# Nanobody mutations against a Trm112 family protein

The target was a Trm112 family protein: MDKRLLDILCCPVSKMPLRPLGKRELDALNDAIATGKVDTVAGAPVRERVGEALLTTDRKVIYRVEDGIPVMLPEEGIGTLQLSGFPAA

The starting nanobody, numbered sequentially along its chain, was: QVQLQESGGGLVQAGGSLRLSCAASGSKFRYYTVGWYRQAPGKEREFVAGIRPDGSTDYADSVKGRFTISRDNAKNTVYLQMNSLKPEDTAVYYCAVSYGYLRGSLDSRNRPYLYWGQGTQVTVSS

All structures and outcomes here were computed, and no affinity was measured.

## Round 1: L102V

The binder's L102, in CDR3, rested against the target's helical I8. When L102V was modeled, the complex was destabilized, and the starting design remained the running best. Valine still reached I8, but the binder's P112 lost the target's L5. The shorter side chain may have filled this hydrophobic patch less well.

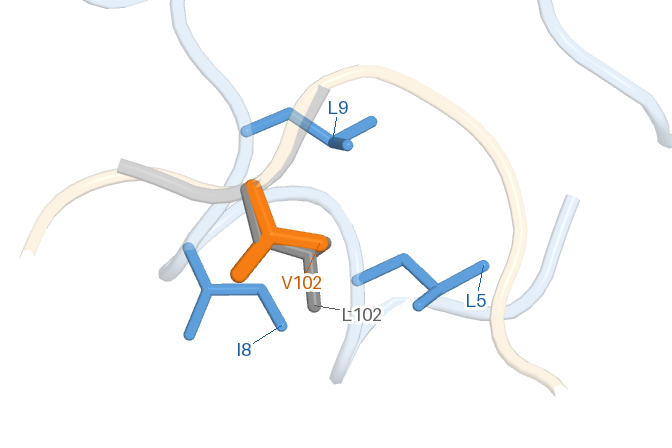
L102V near target L5, I8 and L9, with the old side chain gray, the new one orange and target residues blue. These views use one predicted model apiece and draw its polar contacts as dashes; the description keeps to bonds found in a majority of the models.

## Round 2: Y99L and R103V

In CDR3, Y99 covered target L5, I69 and P70. R103 lay against target I8 and C10 and hydrogen-bonded to the backbone of D7 and I8. Next to the running best, the double variant was predicted to bind far worse. It had no reliable placement, and the loss could not be divided between the mutations.

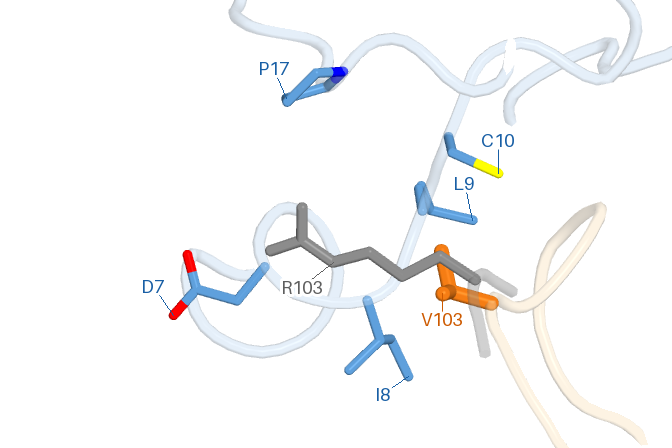
R103V near target D7, I8, L9 and C10.

## Round 3: Y31F and Y101F

Y31, in CDR1, touched target V71 and L73 and hydrogen-bonded to E76. Y101, in CDR3, met target C10, P12 and K15 and paired its backbone with that of C10. Predicted binding after both mutations was far worse than that of the running best. The binding mode became uncertain, and either missing hydroxyl could have been responsible.

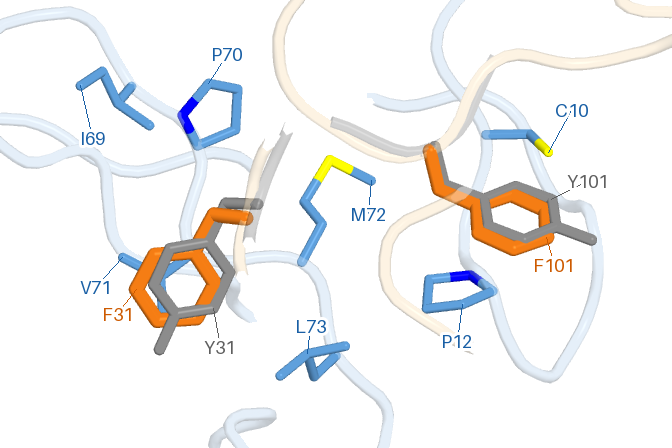
Y31F and Y101F near target C10, P12, V71 and L73.

## Round 4: Y31F

This round changed only Y31, the binder's hydrogen-bond partner for target E76. When Y31F was modeled, the complex was greatly destabilized. Again no dependable pose emerged, so this mutation was enough to account for round 3. Phenylalanine keeps the ring but lacks the hydroxyl, suggesting that the bond to E76 helped anchor CDR1.

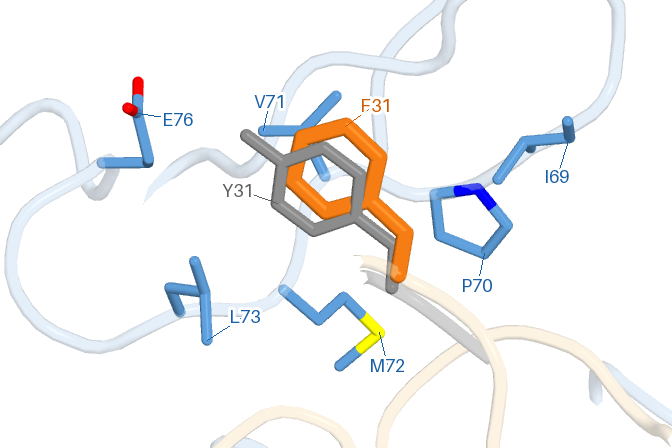
Y31F near target V71, L73 and E76.

## Round 5: P53Q and Y101F

P53, in CDR2, touched target L73, while Y101 lay along the target's C10 loop. Next to the running best, this variant was predicted to bind worse. Q53 kept L73, and F101 kept the tyrosine's contacts and added target M72. CDR1 gained contacts with target I69 and L73, but Y31 lost its bond to E76, which may have outweighed the additions.

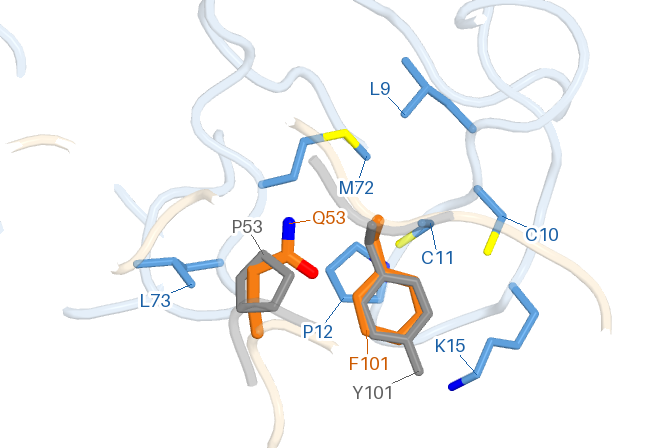
P53Q and Y101F near target C10, P12, M72 and L73.

## Round 6: R103V

R103, which contacted target D7, I8 and C10, was now mutated alone. Computed binding after R103V was far worse than that of the running best. The nanobody could not be placed with confidence, so this mutation sufficed to explain round 2. A short, branched, neutral side chain probably could not replace arginine's reach and charge near the end of the target's helix.

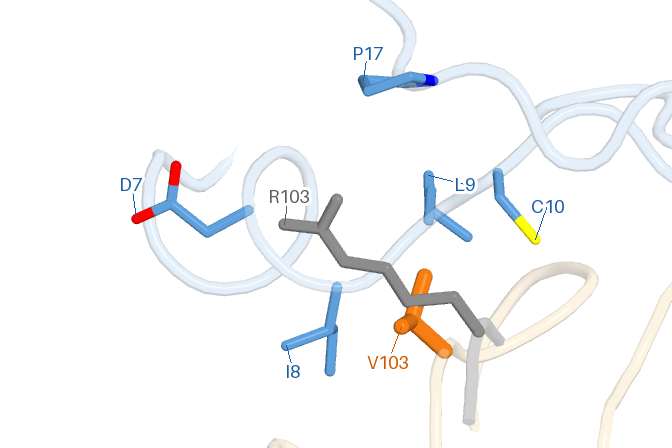
R103V near target D7, I8, C10 and P17.

## Round 7: Y32H and Y99P

Y32, in CDR1, only grazed target I69, whereas Y99 spanned L5, I69 and P70. When the pair was modeled, the complex was strongly destabilized. H32 and Y31 now touched I69 and Y101 reached target M72, but P99 held only L5, and the Y31 bond to target E76 disappeared. Losing the aromatic ring at 99 was a plausible cause, though not an isolated one.

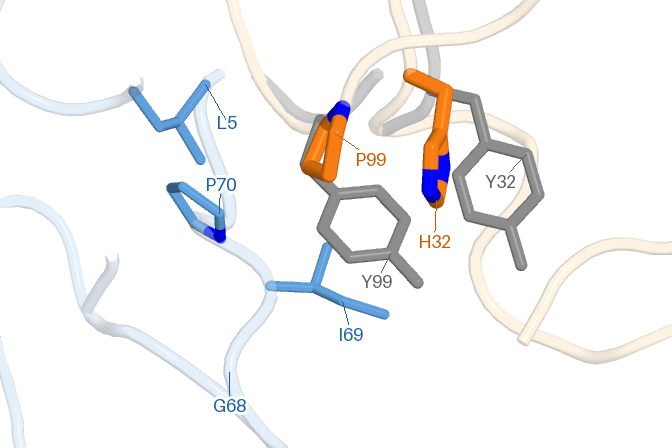
Y32H and Y99P near target L5, I69 and P70.

## Round 8: Y99Q

The ring of Y99 bridged the target's helical L5 and its loop residues I69 and P70. Next to the running best, the Y99Q variant was expected to bind far worse. Its position on the target was unresolved. A flexible polar amide was probably a poor match for this nonpolar surface.

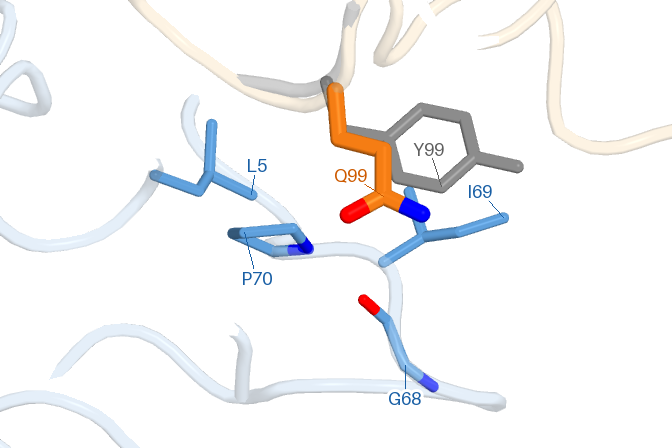
Y99Q near target L5, I69 and P70.

## Round 9: Y99F

Y99F removed just the hydroxyl from the ring lying on target L5, I69 and P70. Predicted binding after this mutation was better than that of the running best, and Y99F was carried forward. F99 touched the same residues, so the contacts alone did not explain the gain. The hydroxyl had no evident partner, and shedding it may have made the ring easier to bury.

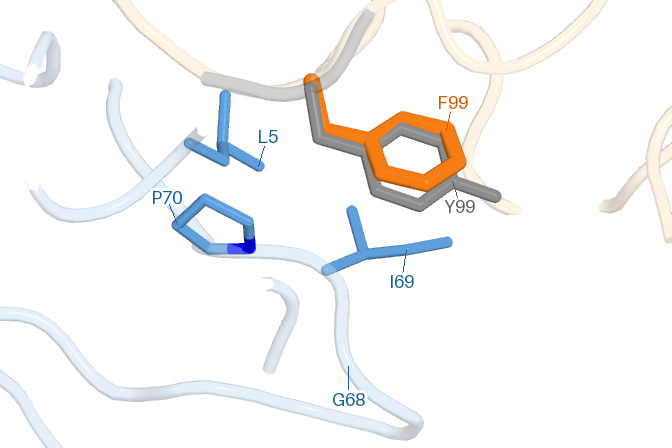
Y99F near target L5, I69 and P70.

## Round 10: Y101H and R103Y

In the Y99F design, Y101 touched target C10, P12 and K15, and R103 touched I8 and C10. When both mutations were modeled, the complex was destabilized. Their backbone bonds to C10 and I8 survived and Y103 kept arginine's contacts, but H101 leaned only on P12. Binder F99 and R111 lost target P70 and I8, respectively, although P53, L102 and L114 gained contacts. The smaller ring at 101 or the lost charge at 103 may have been responsible.

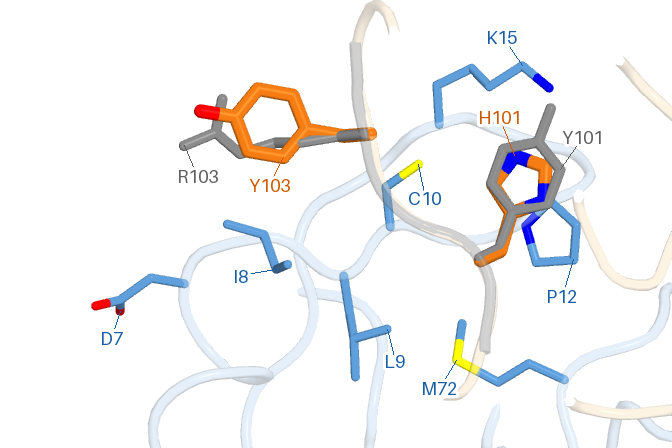
Y101H and R103Y near target I8, C10, P12 and K15.

## Round 11: R111Y

R111, in CDR3, lay against target I8. Next to the running best, the R111Y variant was predicted to bind worse. Y111 kept I8, while binder L102 gained target I8 and L9 and binder L114 gained D2. These added contacts left the decline unexplained.

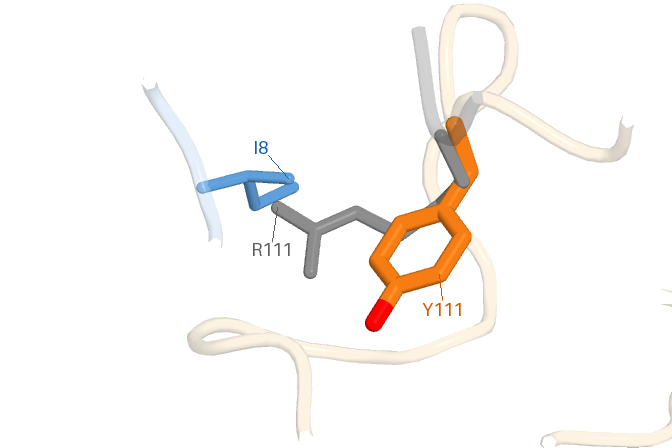
R111Y near target I8.

## Round 12: Y32K and Y101W

Y32 sat at the fringe of target I69, and Y101 lay over C10, P12 and K15. Modeled binding after both mutations was far worse than that of the running best. No trustworthy arrangement was found. Tryptophan may have crowded the target loop, or lysine may have been ill suited beside I69.

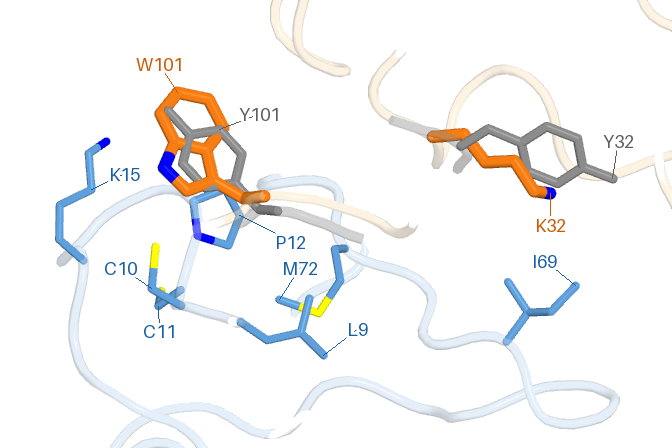
Y32K and Y101W near target C10, P12, K15 and I69.

## Round 13: L102I and R103K

In the running best, L102 only brushed target L5, I8, L9 and C10, while R103 lay against I8 and C10 with a backbone bond to I8. When the pair was modeled, the complex was stabilized, and both mutations joined Y99F in the running best.

I102 settled against I8, and K103 kept arginine's contacts and restored the starting design's bond to the D7 backbone. Binder Y101 gained target M72 and L114 gained D2, while R111 lost I8 and P112 lost L5. These conservative changes may have seated CDR3 better, but neither could be credited alone.

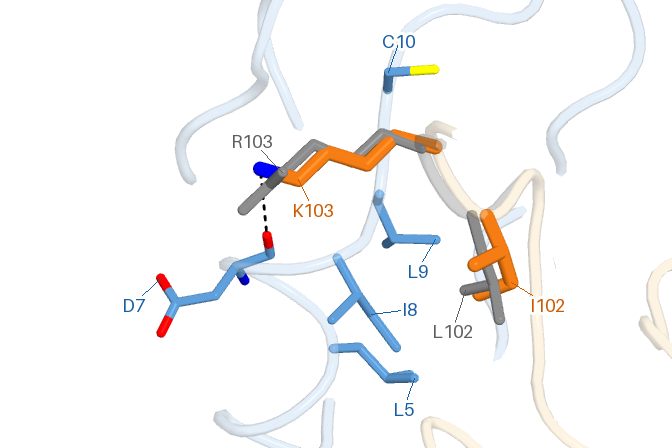
L102I and R103K near target D7, I8 and C10.

## Round 14: F99L and L114R

F99 covered target L5, I69 and P70, and L114, in CDR3, touched D2. Next to the running best, this variant was predicted to bind far worse. R114 formed a salt bridge with D2, and binder Y31 and K103 gained target I69 and L9, respectively. However, L99 lost P70 and Y31 lost its bond to target E76. The result fitted a need for an aromatic ring at 99, although R114 could have contributed.

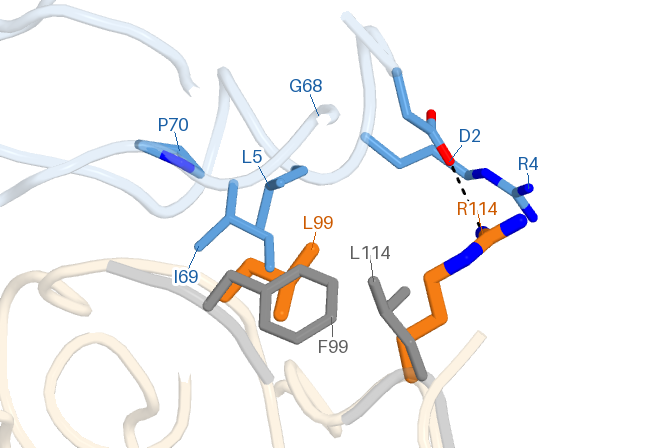
F99L and L114R near target D2, L5, I69 and P70.

## Round 15: K103Y

K103 touched target I8 and C10 and hydrogen-bonded to the backbone of D7 and I8. Computed binding after K103Y was far worse than that of the running best. Y103 stayed on I8 and C10 but lost the D7 bond, and binder Y101 lost target M72. A stiff, neutral ring probably suited this spot less than a flexible cation.

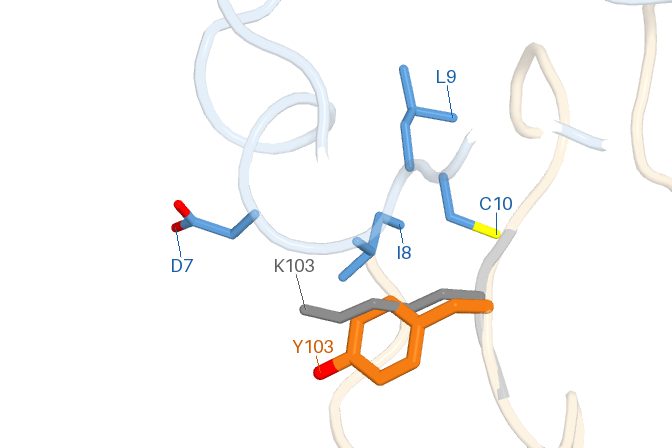
K103Y near target D7, I8 and C10.

## Round 16: K103V

The same lysine, contacting target D7, I8 and C10, was changed to valine. When K103V was modeled, the complex was greatly destabilized. V103 retained those contacts, including both hydrogen bonds, so they did not explain the loss. Taken together, the variants at 103 suggested that length and positive charge mattered, perhaps because the target's D7 is acidic.

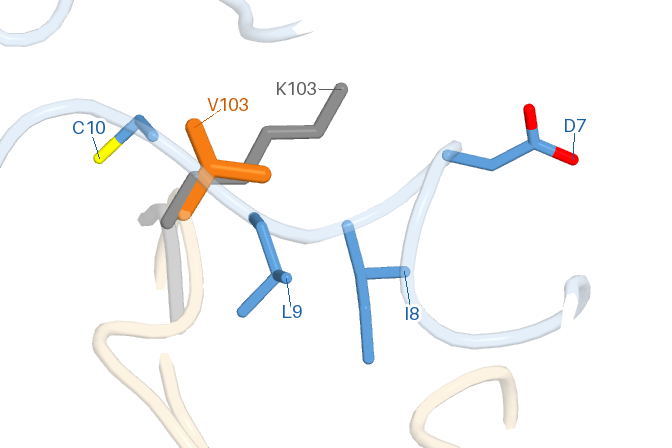
K103V near target D7, I8 and C10.

## Round 17: D54Y and P112G

D54, in CDR2, skimmed target L73, and P112, in CDR3, rested on I8. Next to the running best, this variant was expected to bind far worse. Y54 reached target P74, but G112 made only glancing contact with L5 and I8. Replacing proline may have cost both packing and loop rigidity, though D54Y was never tested separately.

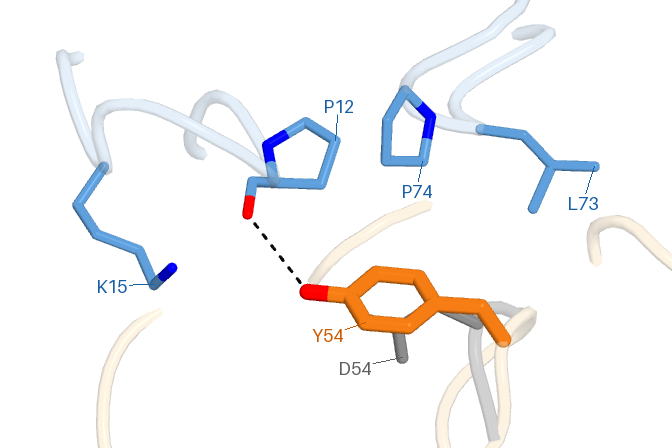
D54Y near target L73 and P74.

## The final design and what the target wants

The best design overall, from round 13, carried Y99F, L102I and R103K: QVQLQESGGGLVQAGGSLRLSCAASGSKFRYYTVGWYRQAPGKEREFVAGIRPDGSTDYADSVKGRFTISRDNAKNTVYLQMNSLKPEDTAVYYCAVSFGYIKGSLDSRNRPYLYWGQGTQVTVSS

It had a confidently modeled interface and was predicted to bind far better than the starting nanobody.

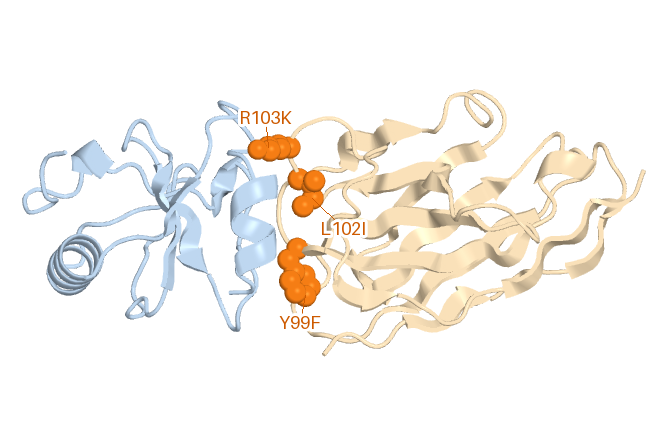
The final complex, with the target pale blue, the binder pale orange and the mutated side chains as orange spheres.

The predictions favored a nonpolar aromatic ring at binder position 99, across target L5, I69 and P70, and a tyrosine at 31, whose hydroxyl could reach target E76. At 103 they favored lysine or arginine beside target D7 and I8, with the best result coming from lysine paired with isoleucine at 102.

Binder Y101 on the target's C10 loop, P112 on I8, P53 on L73 and L114 on D2 also remained, although their replacements were tested only in pairs. The salt bridge from binder K28 to target E66 persisted but was never probed.

The predictions disfavored removing the Y31 hydroxyl, nonaromatic residues at 99, valine at 102, valine or tyrosine at 103, and tyrosine at 111. New contacts at the edges, even a salt bridge, did not rescue variants that disturbed the central interactions.